Biochemist: The target is an ester cyclase from an Actinomycetes bacterium, possibly just one domain of it.

Target sequence: MTSSITSEMGGVDFRQRAQMVKTLMTDARLEAEEVLTADGTLAWRWTITGRHVGKMLGVQPTGREVRLAGLSLDRFEDGTVVEHWEFPDLAGFLEQFS

Starting binder: MISKKLQKALEKLFKKVLKDSGLSKKDIRIFAKLIVYYFNGDNEKTKKILSKGDLKKVVKLFKEFLKNPNPEDVKEIFKIMFAYLN

Here is the predicted structure of the unmutated complex.
Amino acid sequence: MTSSITSEMGGVDFRQRAQMVKTLMTDARLEAEEVLTADGTLAWRWTITGRHVGKMLGVQPTGREVRLAGLSLDRFEDGTVVEHWEFPDLAGFLEQFS
Amino acid sequence: MISKKLQKALEKLFKKVLKDSGLSKKDIRIFAKLIVYYFNGDNEKTKKILSKGDLKKVVKLFKEFLKNPNPEDVKEIFKIMFAYLN
């Protein structure tokens, strides 16, 4: 039996990710674009926008309004998180700078 | 630690969402804590509450909520948590 993916994946929780984003973007705003649920699984597509003031995904700060989109998947059993996946749209982010 | 602003904002949401549940004001407060612990991955604090026998109704509703939540309620939870987490 494999250990929890959250543990093995370096378990970045919502608080830690929100705090990180807010150091990289001023006036950061989160939109939950779509939320899907099934059988103890929560998947959601999100967008975060704000002013680019920290190094993000390899890009030095530009001072401009930027957008980062992504998809997350959480699985729970008996009210606890047993699996978490995060898939930022790196290609979509980088397109803003070419 | 859950800030007072975050806790109160979530309690306001869940008083509305759970208005027909029969949960007391104290139970709504505990429900809101469980939601924060869940999304922050704090499984130890979650399990501690889930194991308390005097909280069976809150625990049951929490597990039911997570299994099939209203997507619009989830969106509001995320908006509130992002706004009030530092």
């Amino acid at each position: 039996m494999t250990s929890s993916i959250t543990s093995e994946m370096g378990g970045v929780d919502f608080r830690q990710r929100a705090q990180m984003v807010k150091t990289l973007m001023t006036d950061a705003r989160l939109e939950a674009e779509e939320v899907l649920t099934a059988d103890g699984t929560l998947a959601w597509r999100w967008t975060i926008t704000g002013r680019h003031v920290g190094k993000m995904l390899g890009v030095q700060p530009t001072g401009r309004e930027v957008r980062l989109a992504g998809l997350s998947l959480d699985r729970f059993e008996d009210g606890t998180v047993v699996e978490h996946w995060e898939f930022p749209d790196l290609a979509g982010f980088l397109e803003q700078f070419s | 630690m859950i800030s007072k602003k975050l806790q109160k904002a979530l309690e306001k949401l869940f008083k509305k969402v759970l208005k027909d549940s029969g949960l007391s004001k104290k139970d709504i407060r505990i429900f809101a804590k469980l939601i924060v612990y869940y999304f922050n991955g704090d499984n130890e604090k979650t399990k501690k509450i889930l194991s308390k026998g005097d909280l069976k109704k809150v625990v049951k509703l929490f597990k039911e909520f997570l299994k099939n939540p209203n997507p619009e309620d989830v969106k509001e939870i995320f908006k509130i948590m992002f706004a009030y987490l530092n």

Structural biologist: Every structure and binding outcome here is a computational prediction rather than a measurement.

Biochemist: What does Lys63→Arg do, in the binder's fourth helix?

Structural biologist: The lysine rests against the target's Asp78. Predicted affinity is about the same, so the starting design remains the incumbent, our best so far. Arginine forms a salt bridge with Asp78, but competition from water may cancel the benefit.

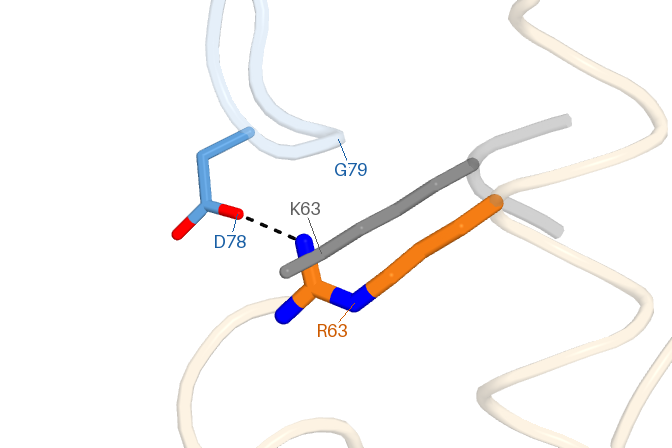
Lys63→Arg beside target Asp78 and Gly79, with the old side chain gray, the new one orange and target residues blue. These views use one predicted model apiece and draw its polar contacts as dashes; the description keeps to bonds found in a majority of the models.

Biochemist: And Phe39→Met, in helix 2?

Structural biologist: The ring touches target Leu42, while its backbone hydrogen-bonds to target Phe14. The variant ranks level and is not kept. Methionine preserves that bond and leans on Phe14 instead, apparently trading one hydrophobic contact for another.

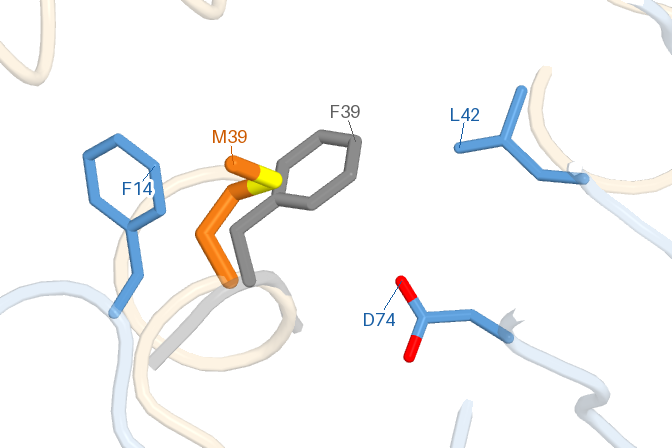
Phe39→Met with target Phe14, Leu42 and Asp74.

Biochemist: What about Phe82→Leu, in helix 5?

Structural biologist: Phe82 nestles among the target's Phe14, Ala18, Lys22, Ala28, Arg29 and Leu30. Predicted affinity falls sharply, and phenylalanine stays. No reliable binding arrangement emerges; leucine is probably too small to fill this pocket.

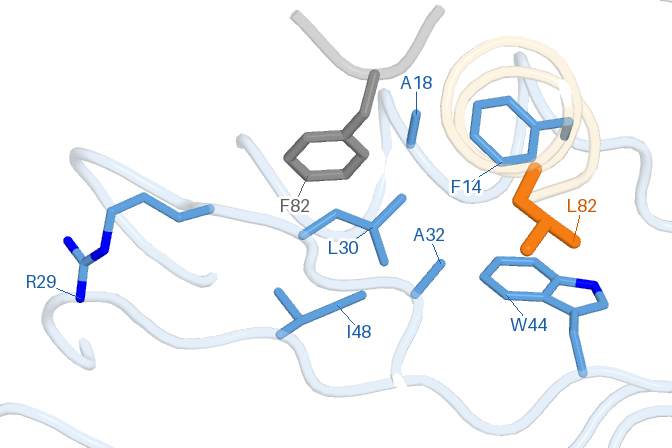
Phe82→Leu overlaid on the earlier design's pose, amid target residues including Phe14, Ala18 and Leu30.

Biochemist: How does Leu85→Val fare, in the binder's tail?

Structural biologist: Leucine lies against target Phe14 and Arg15. This variant ranks higher and becomes the incumbent. Valine touches Arg15, Ala18, Gln19 and Lys22, and the backbone of binder Ala83 gains a hydrogen bond to Lys22. The shorter side chain may let the tail settle along that target helix.

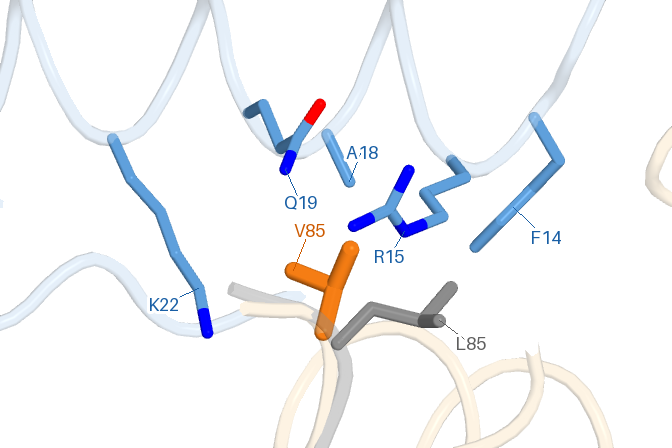
Leu85→Val with target Phe14, Arg15, Ala18, Gln19 and Lys22.

Biochemist: What happens with Lys75→Ala, in helix 5?

Structural biologist: The lysine lies across target Ala32 and Val35. The change is expected to reduce affinity greatly and is dropped. The binder's placement becomes uncertain, perhaps because alanine cannot cover that strand as lysine's long hydrocarbon stem does.

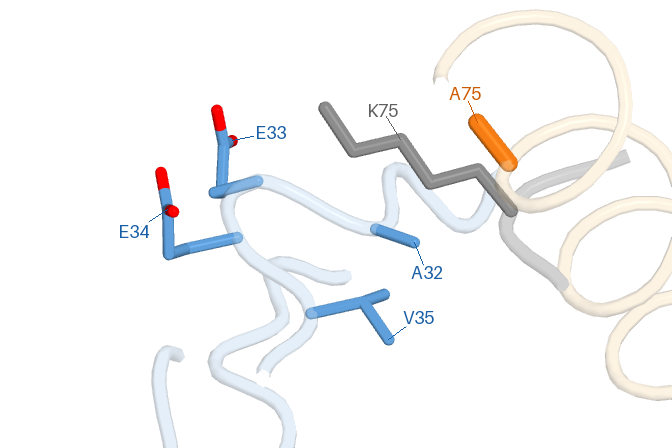
Lys75→Ala overlaid on the earlier design's pose, beside target Ala32 through Val35.

Biochemist: And Ala83→Leu, farther along that helix?

Structural biologist: Ala83 offers only its backbone bond to target Lys22. Predicted affinity hardly moves, so alanine stays. Leucine keeps the bond and adds no contact, suggesting its side chain has little to do here.

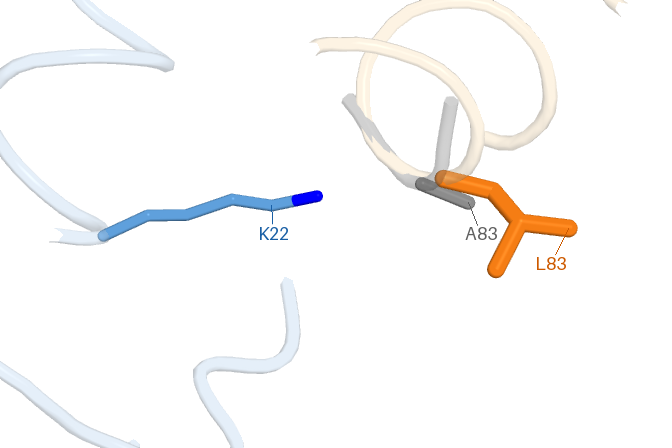
Ala83→Leu near target Lys22.

Biochemist: What about nearby Met81→Asn?

Structural biologist: Methionine presses against target Phe14. The variant ranks far lower and is discarded. It has no dependable modelled complex; a short, polar amide is presumably a poor partner for that aromatic ring.

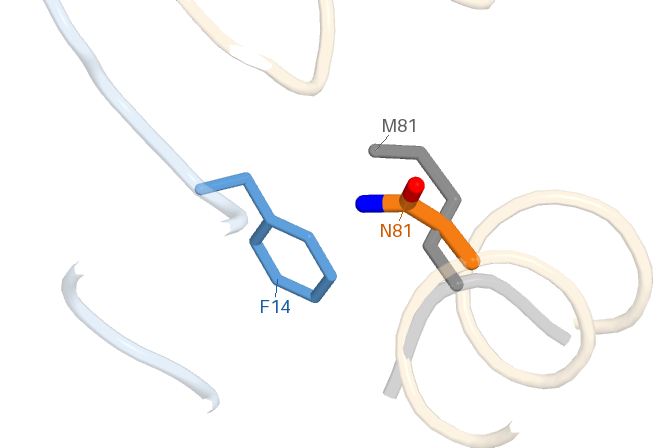
Met81→Asn next to target Phe14.

Biochemist: How do Lys63→Tyr and Val74→Met fare together?

Structural biologist: Lys63 only grazes target Asp78, while Val74, in helix 5, meets target Val35 and Leu42. Predicted affinity is essentially unchanged, and neither is kept. Tyrosine rests on target Asp78 and Gly79, and methionine retains valine's partners. Both sites seem tolerant, though opposing effects could cancel.

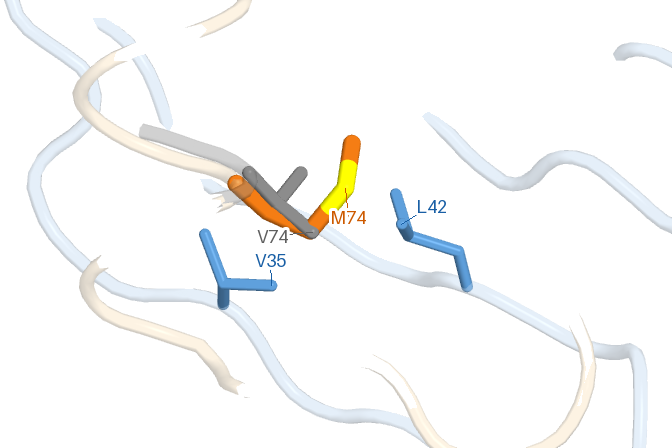
Val74→Met with target Val35 and Leu42.

Biochemist: And Lys47→Tyr combined with Phe82→Leu?

Structural biologist: Lys47, in helix 3, touches target Thr80. Phe82 fills its pocket, now also reaching target Val21 and Ile48. Predicted affinity is much lower, so the incumbent stands. No trustworthy pose emerges. Leucine alone had that effect earlier, so this tells us little about tyrosine.

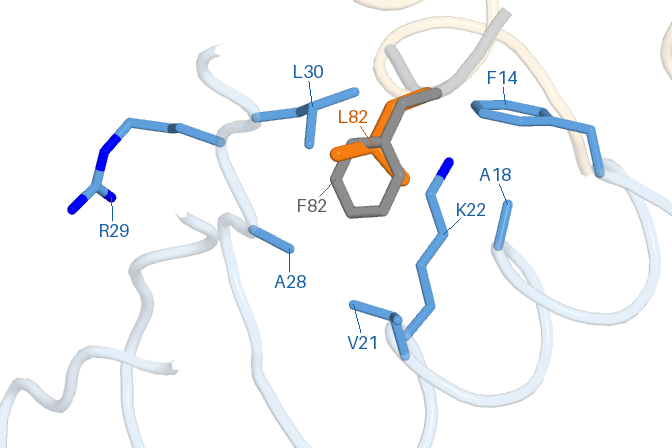
Phe82→Leu among target residues including Phe14, Ala18, Val21 and Leu30.

Biochemist: What does Lys75→Arg do?

Structural biologist: Lysine, again, spans target Ala32 and Val35. Predicted affinity falls, and the change is set aside. Arginine touches Ala32 and hydrogen-bonds to its backbone but loses Val35. Keeping the charge is evidently insufficient; lysine's particular fit probably matters.

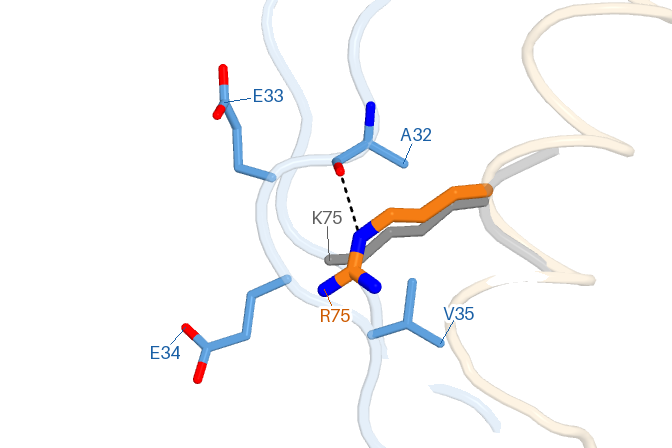
Lys75→Arg alongside target Ala32, Glu33, Glu34 and Val35.

Biochemist: What about Asn40→Tyr with Lys75→Phe?

Structural biologist: Asn40, in helix 2, touches target Arg15 and hydrogen-bonds to its backbone; Lys75 lies as before. The pair ranks much lower and is dropped. Tyrosine keeps the contact without the bond, while phenylalanine still covers Ala32 and Val35. Binder Phe78 also loses target Leu42, and binder Val85 loses target Gln19. The missing bond or lost charge could contribute, but neither change is isolated.

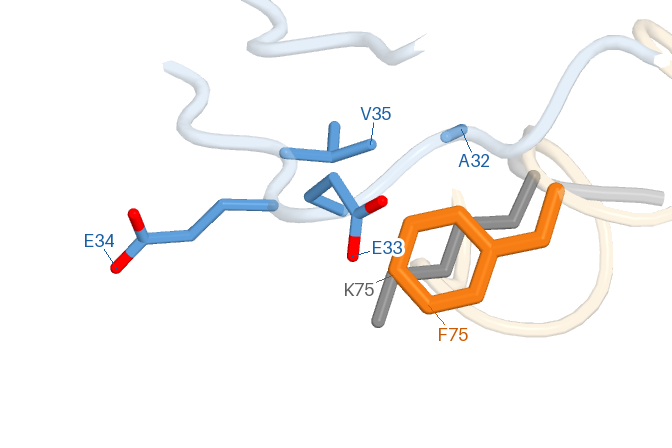
Lys75→Phe with target Ala32, Glu33, Glu34 and Val35.

Biochemist: And Tyr38→Ala with Thr46→Val?

Structural biologist: Tyr38, in helix 2, covers target Phe76, Gly79, Thr80 and Val81; Thr46, in helix 3, touches Thr80. Predicted affinity rises sharply, making this the new incumbent. Alanine only brushes the target, while valine meets Gly79 and Thr80. Removing the ring may relieve crowding, and valine may pack better than a polar threonine, but the credit cannot be divided.

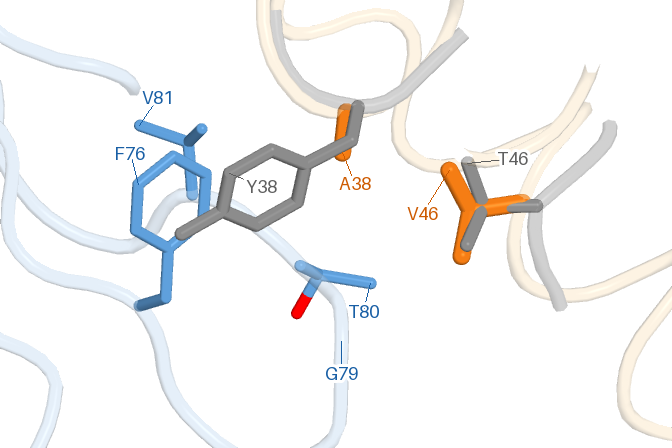
Tyr38→Ala and Thr46→Val with target Phe76, Gly79, Thr80 and Val81.

Biochemist: How does Asn40→Ser fare?

Structural biologist: Asparagine holds its bond to the backbone of target Arg15. Predicted affinity falls steeply, so asparagine stays. Serine only skims target Asp13, Phe14 and Arg15, and the binder shifts. Since tyrosine also lost the bond, the amide's reach and geometry look important.

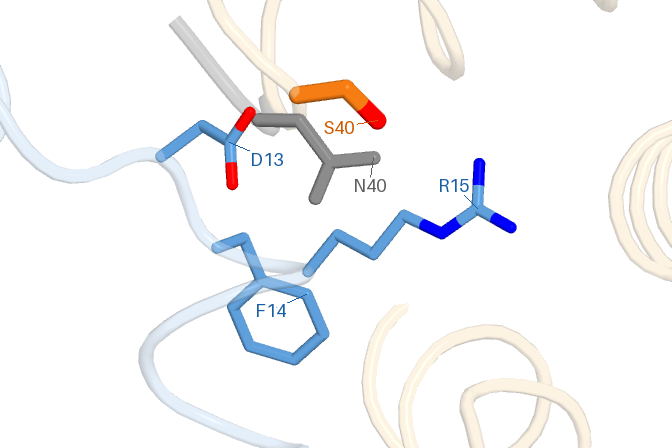
Asn40→Ser near target Asp13, Phe14 and Arg15.

Biochemist: What about Pro69→Gln, in the loop before helix 5?

Structural biologist: Proline sits against target Thr37. The variant ranks far lower, leaving the incumbent in place. Glutamine keeps that contact and adds a backbone hydrogen bond to Thr37, and binder Asn40 gains a bond to target Phe14's backbone. However, binder Lys67 loses its salt bridge with target Asp39. Those contacts hardly explain so large a drop; proline may stiffen the loop.

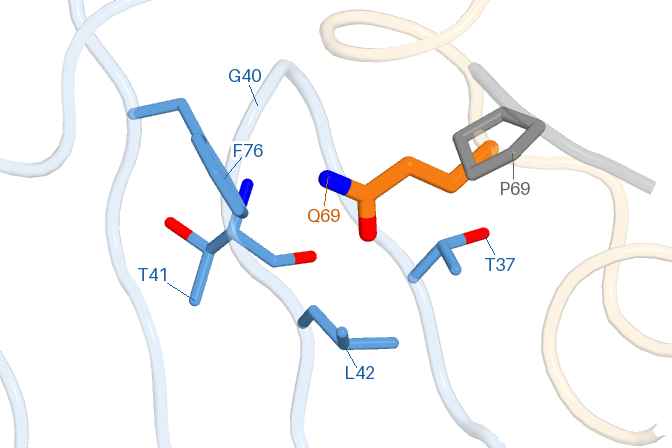
Pro69→Gln with target residues including Thr37, Gly40 and Leu42.

Biochemist: And Phe78→Tyr plus Lys79→Gln, both in helix 5?

Structural biologist: Phe78 contacts target Phe14, Leu42 and Trp44, and Lys79 forms a salt bridge with target Glu31. The pair ranks about equal and is not adopted. Tyrosine loses Leu42 but hydrogen-bonds to target Trp44 and Asp74. Glutamine lies along target Leu30, Glu31 and Ala32, bonding to Ala32's backbone. Gains and losses may balance.

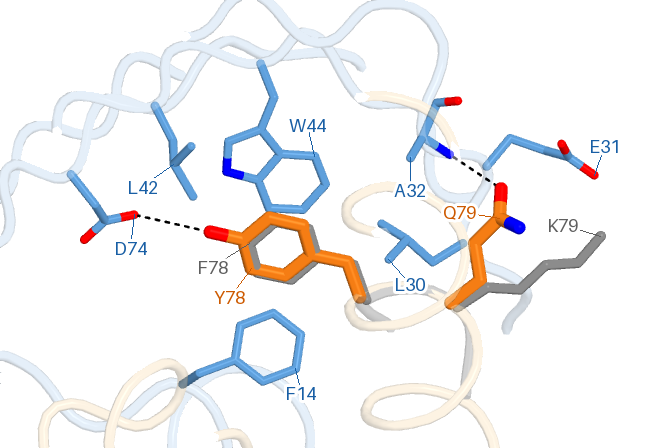
Phe78→Tyr and Lys79→Gln with target residues including Phe14, Glu31, Ala32, Trp44 and Asp74.

Biochemist: What does Phe78→Tyr do alone?

Structural biologist: Phenylalanine starts with the same hydrophobic partners. Again predicted affinity holds steady, and the incumbent remains. Tyrosine keeps target Phe14 and Trp44, loses Leu42 and hydrogen-bonds to Trp44. That bond may only repay the cost of taking the hydroxyl out of water. The comparison suggests Lys79→Gln is roughly neutral too.

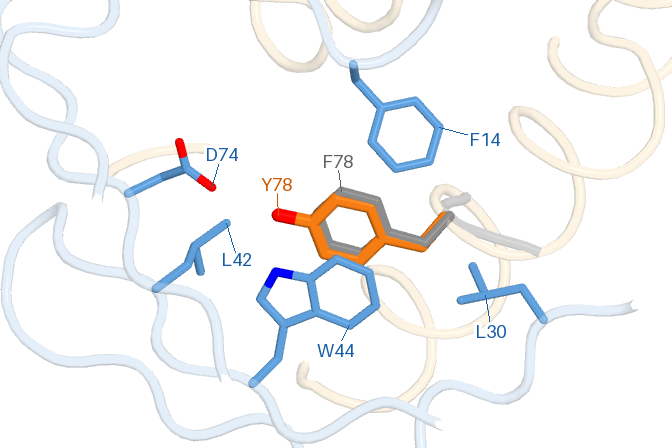
Phe78→Tyr with target Phe14, Leu30, Leu42, Trp44 and Asp74.

Biochemist: And Asn43→Gln, in helix 3?

Structural biologist: Asparagine touches target Thr80 and hydrogen-bonds to target Val81's backbone. The change is expected to enhance affinity and joins the incumbent. Glutamine keeps Thr80 but gives up the bond, and binder Lys47 and Lys63 lose their contacts. Meanwhile, binder Ala38 and Phe39 gain backbone-to-backbone bonds with target Val81 and Phe14, respectively, so helix 2 may be seating better.

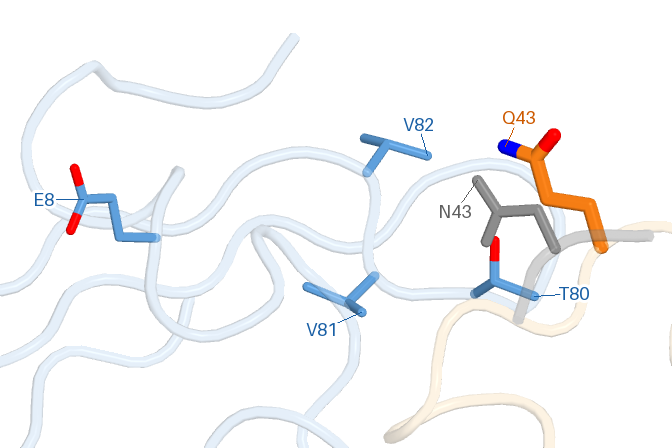
Asn43→Gln with target Glu8, Thr80, Val81 and Val82.

Biochemist: Which design is best overall?

Structural biologist: That last variant, carrying Tyr38→Ala, Asn43→Gln, Thr46→Val and Leu85→Val. It ranks far higher than the start, and its interface is predicted with confidence.

Final binder: MISKKLQKALEKLFKKVLKDSGLSKKDIRIFAKLIVYAFNGDQEKVKKILSKGDLKKVVKLFKEFLKNPNPEDVKEIFKIMFAYVN

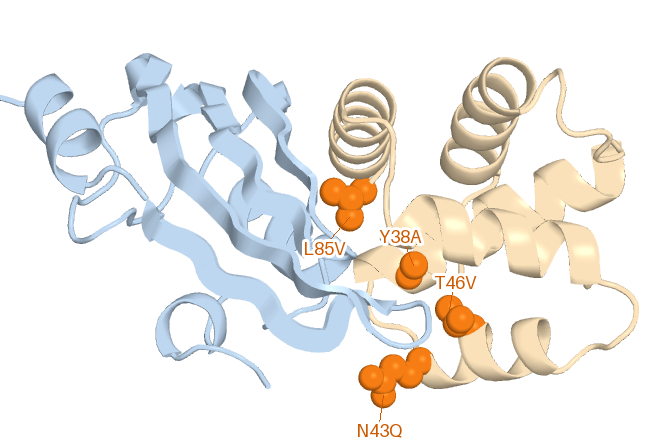
The final complex, with the target pale blue, the binder pale orange and side chains differing from the start as orange spheres.

Biochemist: So what does this target want from a binder?

Structural biologist: The predictions favor a hydrophobic face on helix 5: Phe82 in the pocket around target Ala18 and Leu30, Met81 against target Phe14, and phenylalanine or tyrosine at 78 against target Trp44. They prefer lysine at 75 across target Ala32 and Val35, proline at 69 by target Thr37, and asparagine at 40 to reach target Arg15's backbone. Compact valine suits binder position 85. Near target Gly79 through Val81, they favor the binder's Ala38 and Val46 as a pair, along with Gln43.

Binder positions 39, 63, 74, 79 and 83 appear more forgiving. The predictions argue against shrinking Phe82, putting a short polar residue at 81, or replacing Asn40, Pro69 or Lys75. They also caution against assuming an extra hydrogen bond or salt bridge will help, since fit appears to matter more here.